Designing a nanobody against a nucleotidyltransferase domain from Candidatus Aquicultor secundus

A surface that mixes hydrocarbon with charge sets a binder two tasks: to cover the nonpolar side chains, and to supply partners for any polar groups that it shields from water. The site here is such a surface, formed mainly by helices and loops of the polymerase beta nucleotidyltransferase domain-containing protein from Candidatus Aquicultor secundus. All structures and changes in binding described here are computational predictions rather than observations.

Target sequence: MVLVREPIKQEITKVCRKYRVEFLALFGSRAAGEARKESDIDLAAFFSRRTSPREELDFFYELVRLFGTDRLDLIVLDRANPLLLKEVALYGVPLFERRKESFDEFIILAIAKYQDTRKNRRFEKELTEEFLEEKKREAV

Starting nanobody: QVQLQESGGGLVQPGGSLRLSCAASGSIFGMMGMGWYRQPPGKQREWVATILNTGSTYYADSVKGRFAISRDNAKNTVYLQMNDLKPEDTAVYYCNAEFILRESWGQGTQVTVSS

The two are predicted to dock like this:
Amino acid sequence: MVLVREPIKQEITKVCRKYRVEFLALFGSRAAGEARKESDIDLAAFFSRRTSPREELDFFYELVRLFGTDRLDLIVLDRANPLLLKEVALYGVPLFERRKESFDEFIILAIAKYQDTRKNRRFEKELTEEFLEEKKREAV
Amino acid sequence: QVQLQESGGGLVQPGGSLRLSCAASGSIFGMMGMGWYRQPPGKQREWVATILNTGSTYYADSVKGRFAISRDNAKNTVYLQMNDLKPEDTAVYYCNAEFILRESWGQGTQVTVSS
């Protein structure tokens, strides 16, 4: 579901490299308790190195300028809770990856961190069914 | 919803110049950039130039050095200055506004380069 053209991709790449971002992803809000944020642009970033709050804030403002709206949420995945990591892993679409494998490696780690007990079996089934439905939509 | 209106097209001799304008009205929140595409007679629509919210400009190789894109934020208007025009530049020129999840198009303005 990437809808941006090459000039925008190049500009996203320039900003992400400036702030040493490992990947930037766009995702829809499917997280429990946060579904009411569907109208906002939800972005998630994983940094290739340790960042300061000032660097993260500067990056956020660059994204606000680029995307033309302050209705933008930026999740810093380096410090996000396991539920958010899983939501980005399942529903995220990379806009930028520093390496070809960046997002795939994150998916593996995020799902492993969330997956733990039999109590989550129902929840895992629901997410698996959503993943399969998304793959059907991508084939269209 | 954003509405785009192109103007400034016309007939010009080879080597001449034209300036295209595209005025955007309506909702511009979430607009990441504006640009120009063109459709030569009998051919596919092709990208010409883009200006992004950051001020960065991008050009197709075929127009680099001859065309310049700019924006007047107070008027929500993007311009395409076309210099050293060639017969190959003959086309309908379309303004485009790009958002993360969608894009909008103008109706087009004809540019004809002929002696």

Residues are numbered sequentially along each chain, not by an antibody scheme. Each candidate is made from the incumbent, the best design so far, and compared with it.

1. The swap E98->I replaces a CDR3 glutamate that rests against target R5 and I8. The candidate ranks far lower, and the starting design stays. No reliable binding pose emerges, so there are no new contacts to interpret. A plausible reason is that isoleucine offers nothing to the positive charge of target R5.

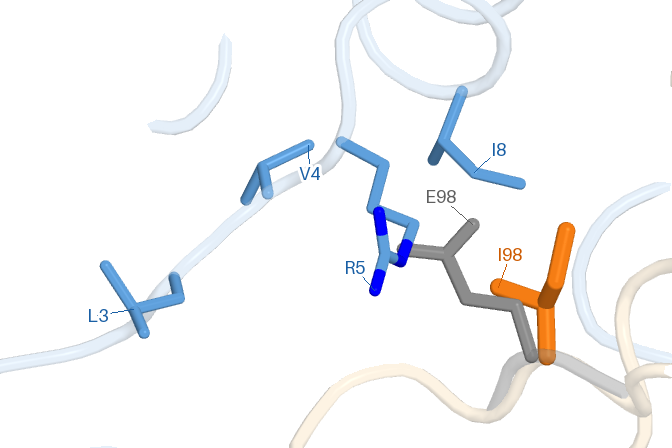
E98->I near target R5 and I8, with the old side chain in gray, the new one in orange and target residues in blue. Throughout, dashed lines are the polar contacts of just the one model drawn; the text goes by what most predictions agree on, which may be fewer bonds.

2. E98->F puts an aromatic ring in place of the same glutamate, next to target R5 and I8. Predicted binding is greatly reduced, and the swap is dropped. Again the complex cannot be modelled with confidence. Two differently shaped hydrophobic residues fare alike, which suggests that the missing carboxylate is the problem.

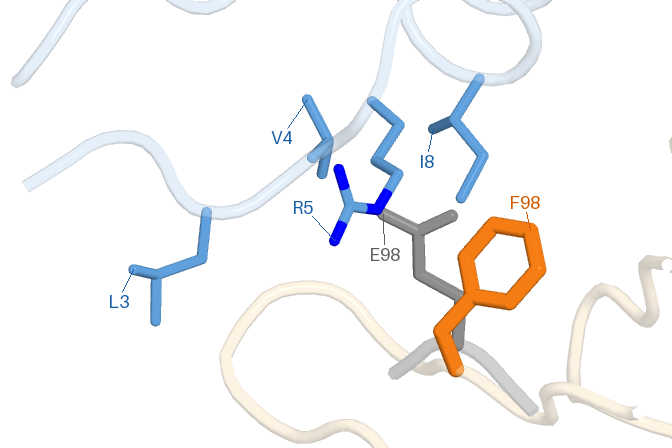
E98->F laid onto the earlier design's pose, with target L3, V4, R5 and I8.

3. N53->Q + T54->S alters two CDR2 neighbors. N53 hydrogen-bonds to the backbone of target R65 and L66. T54 hydrogen-bonds to target E11, lies against E11 and L66, and makes a backbone hydrogen bond with R65. Computed binding goes down sharply, leaving the incumbent in place. The pose is uncertain, and this candidate cannot separate the two swaps. Both preserve polarity, so exact geometry may matter here.

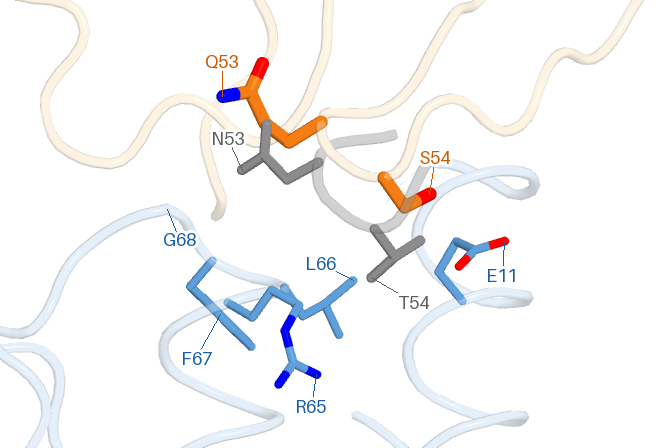
N53->Q + T54->S beside target E11, R65, L66, F67 and G68.

4. F29->Y adds a hydroxyl to a CDR1 ring that only grazes target G68. This candidate ranks higher and becomes the incumbent. The tyrosine settles against target T69 and R71, although binder T54 loses contact with target L66. A ring with a polar tip probably suits this polar loop better than a purely hydrocarbon one.

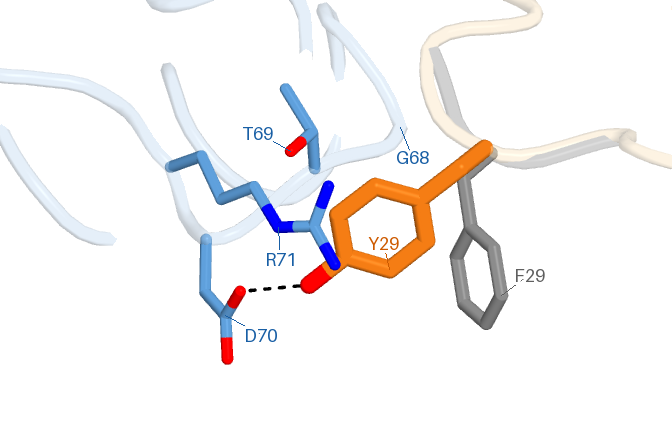
F29->Y beside the target loop from G68 to R71.

5. Y58->R exchanges a CDR2 tyrosine that lies on target P7 and Q10 and hydrogen-bonds to E11 and K14. Predicted binding is reduced, so the tyrosine stays. The arginine keeps the packing, hydrogen-bonds to target Q10 and forms a salt bridge with E11, but the bond to K14 is gone. Binder M32 also leaves target L66, while T54 regains it. A hydroxyl can partner both an acid and a lysine, whereas arginine attracts one and repels the other, which may cancel the value of the salt bridge.

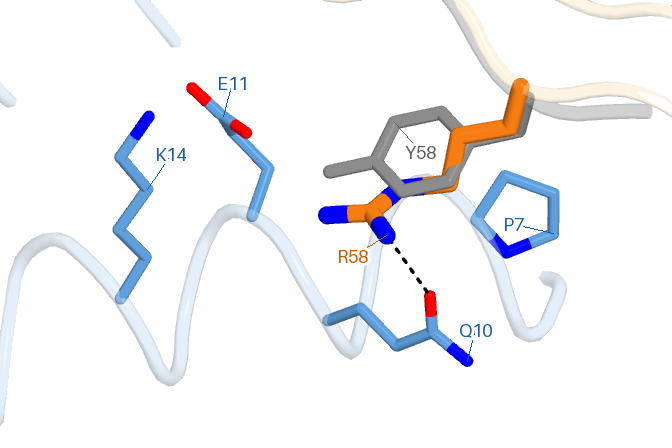
Y58->R among target P7, Q10, E11 and K14.

6. F99->Y + I100->L changes two CDR3 residues. F99 hardly reaches target L3, while I100 sits against target I41 and F67. Computed binding goes up, and both swaps are carried forward. Y99 only brushes target I8, but L100 contacts V4, L26 and F67. Binder L101 also meets target V2 and T54 touches L66, while E98 slips off I8. Leucine's shape may fit this hydrophobic patch better, though neither swap is tested alone.

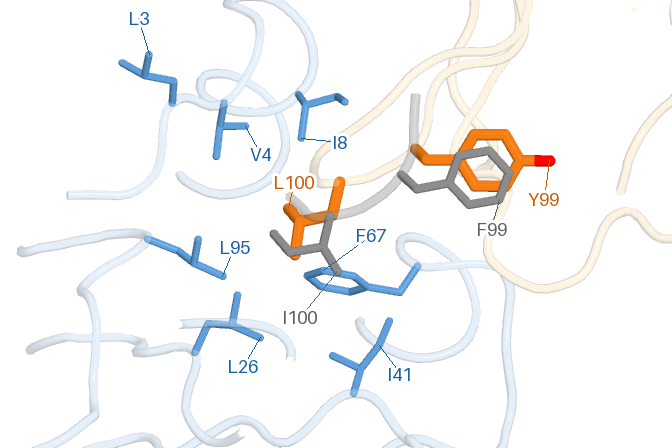
F99->Y + I100->L with target residues including V4, I8, L26, I41 and F67.

7. N96->W places a large ring at the base of CDR3, where asparagine makes only marginal contact with target R5. The candidate ranks lower and is set aside. Tryptophan does lie against target R5, and binder Y29 and E98 gain hydrogen bonds to the target backbone. However, E98 loses the salt bridge it makes with R5 in the incumbent, and binder T54 and L100 each lose a packing contact. The bulky ring probably disturbs a favorable charge pairing.

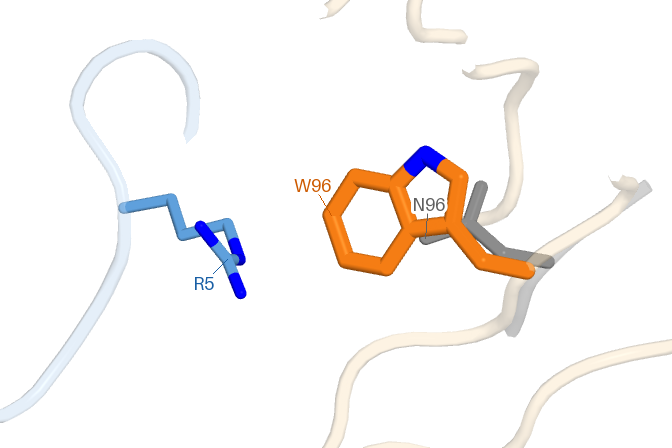
N96->W next to target R5.

8. T54->S, on its own, removes one methyl group from the threonine that hydrogen-bonds to target E11 and R65 and rests on E11 and L66. Computed binding goes down steeply, and threonine is retained. Serine keeps only the hydrogen bond to target E11, and neighboring N53 loses its bond to the backbone of target L66. The methyl appears to help seat the whole turn. This swap might also suffice to explain candidate 3.

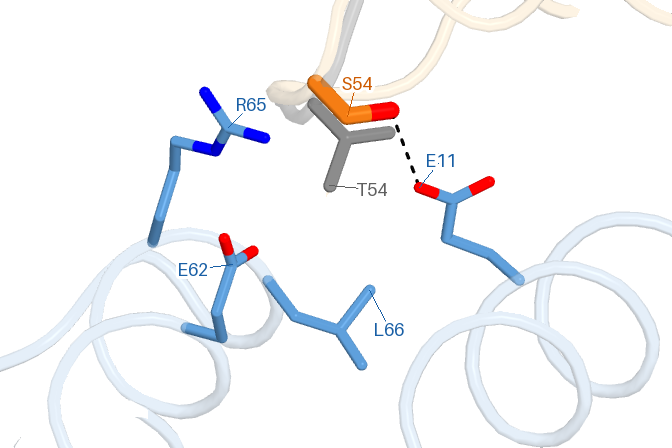
T54->S with target E11, E62, R65 and L66.

9. T54->N substitutes an amide for that same threonine, which spans target E11, R65 and L66. The result ranks far lower, so the incumbent stands. Asparagine hydrogen-bonds to target E11 and lies against E11 and R65, but lacks the L66 contact and the backbone bond to R65. Since both replacements keep a bond to E11, it is probably threonine's compact, branched shape that sets it apart.

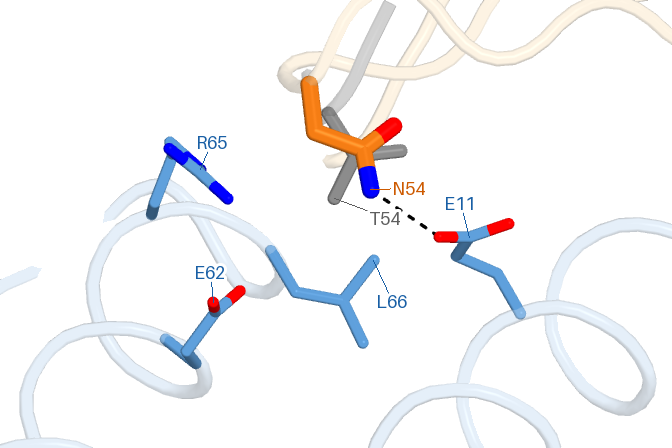
T54->N with target E11, E62, R65 and L66.

10. L52->F enlarges a CDR2 side chain that rests on target I8 and E11. Predicted binding is improved, giving a new incumbent. The ring keeps both contacts and extends to target P7 and L66. Nearby packing shifts, with binder Y58 trading target P7 for E11, for example. Phenylalanine seems to fill the space between two target helices more completely.

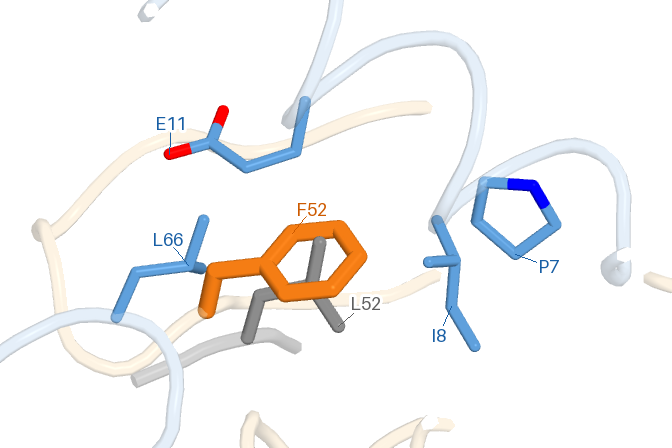
L52->F among target P7, I8, E11 and L66.

11. R102->P replaces a CDR3 residue that makes a backbone hydrogen bond with target R5. Computed binding goes down, and the swap is not kept. Proline has no lasting contact with the target, and binder Y99 also loses its backbone bond to R5, although framework Y37 gains a bond to that arginine. Proline lacks an amide hydrogen and restricts the backbone, and either property could upset this loop.

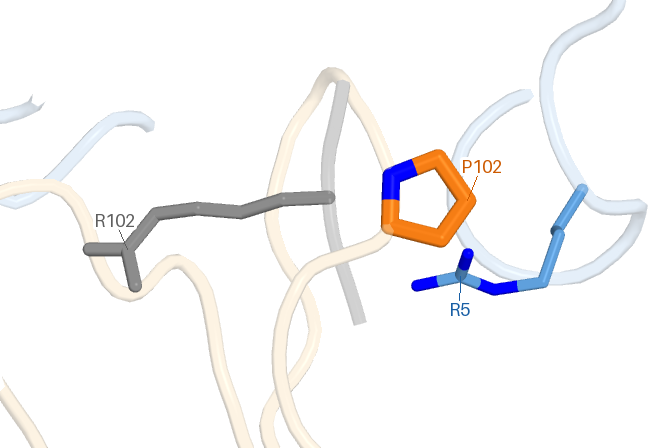
R102->P near target R5.

12. E103->P acts one position further along, on a glutamate that forms a salt bridge with target R5. Predicted binding is essentially unchanged, and the incumbent keeps its place. Proline and binder E98 now lie against target R5, and a backbone bond to it passes from binder R102 to L101. These contacts may make up for the lost salt bridge.

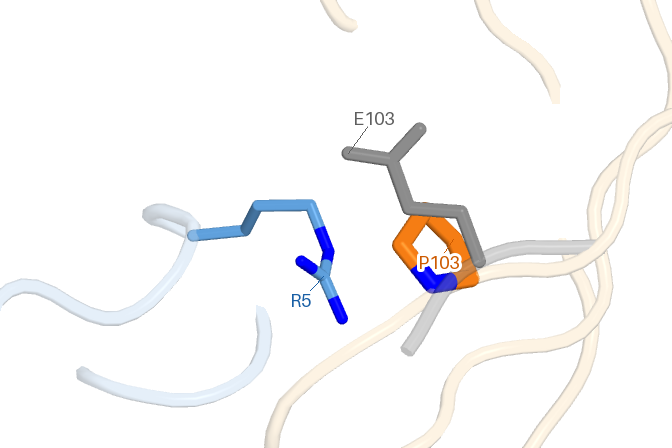
E103->P near target R5.

13. L101->F enlarges a CDR3 leucine that skims target V2 and L26. The candidate ranks about level with the incumbent and is not adopted. The ring makes fuller contact with both residues, and binder Y29 gains a hydrogen bond to target R71. Meanwhile, binder T50 leaves target P7 and E98 leaves I8, so gains and losses may simply balance.

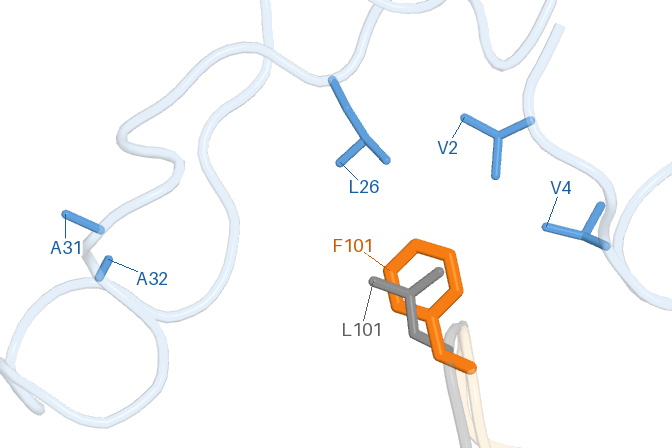
L101->F with target V2, V4, L26, A31 and A32.

14. L100->K introduces a charge at the CDR3 leucine that now lies on target F67 and L95. Predicted binding is much reduced, so leucine remains. Lysine keeps only the F67 contact, and binder Y99 and R102 both lose their backbone bonds to target R5, though Y37 gains a bond to it. An ammonium group is costly to bury among hydrocarbons, and the loop probably shifts in response.

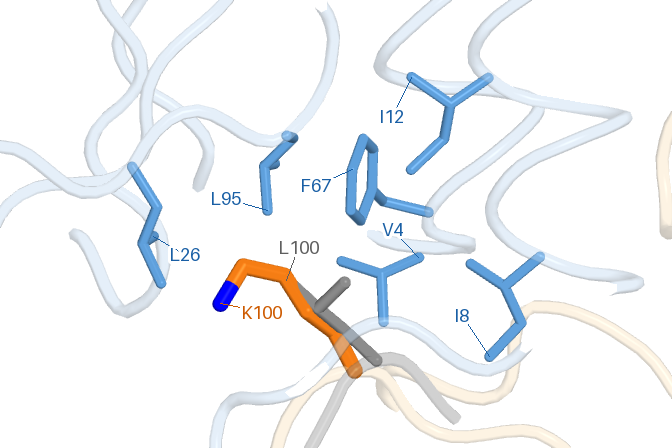
L100->K amid target V4, I8, I12, L26, F67 and L95.

15. T50->K + Y58->R makes CDR2 more positive. T50 rests on target P7, while Y58 lies against target Q10 and E11 and hydrogen-bonds to E11. The candidate ranks lower, and neither swap is kept. K50 scarcely reaches target P7. R58 again bonds to target Q10 and pairs with E11, but sits close to the positive K14. Binder W47 also loses target P7, F52 loses L66, and Y29 loses a hydrogen bond to T69. Charge repulsion fits the result of candidate 5, but the lysine's share cannot be isolated.

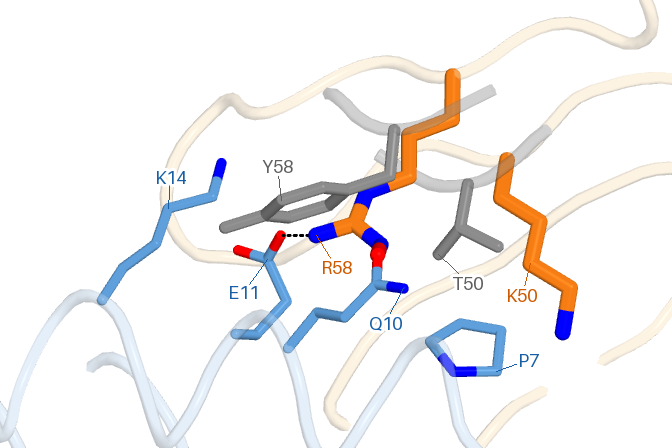
T50->K + Y58->R with target P7, Q10, E11 and K14.

The best design overall is candidate 10, which carries F29->Y + L52->F + F99->Y + I100->L. It ranks far higher than the starting nanobody, and its interface is predicted with confidence.

Final nanobody: QVQLQESGGGLVQPGGSLRLSCAASGSIYGMMGMGWYRQPPGKQREWVATIFNTGSTYYADSVKGRFAISRDNAKNTVYLQMNDLKPEDTAVYYCNAEYLLRESWGQGTQVTVSS

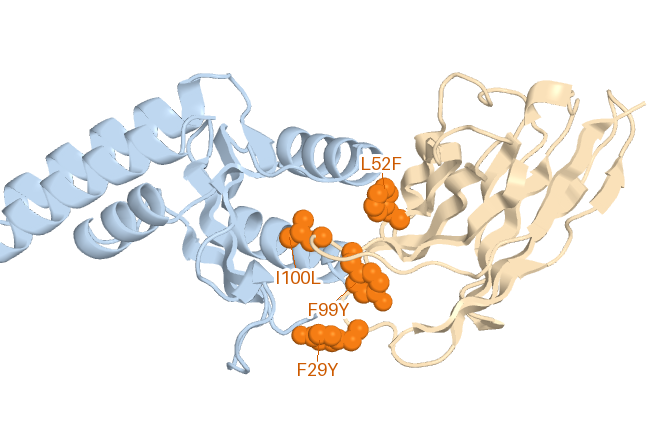
The final complex, with the target in pale blue, the binder in pale orange and side chains that differ from the start as orange spheres.

Against this target, the predictions favor a hydrophobic center bordered by well-placed polar groups. In the center, binder F52 and M32 cover target I8 and L66, M32 and L100 meet F67, and W47, T50 and F52 lie on P7. Position 52 benefits from an aromatic ring, while position 100 suits a nonpolar chain such as leucine.

At the border, the predictions favor tyrosine at binder position 29, against target T69 and R71, and threonine at 54, where it works with N53 to hold target R65 and L66. Neutral hydroxyls at binder positions 56 and 58 suit the oppositely charged target pair E11 and K14. Target R5 is best met by glutamate at binder position 98 and by backbone hydrogen bonds from CDR3, while positions 101 and 103 tolerate the swaps tried.

The changes to avoid, by the same predictions, are hydrophobic residues at 98, serine or asparagine at 54, positive charge at 58 or 100, a bulky ring at 96 and proline at 102.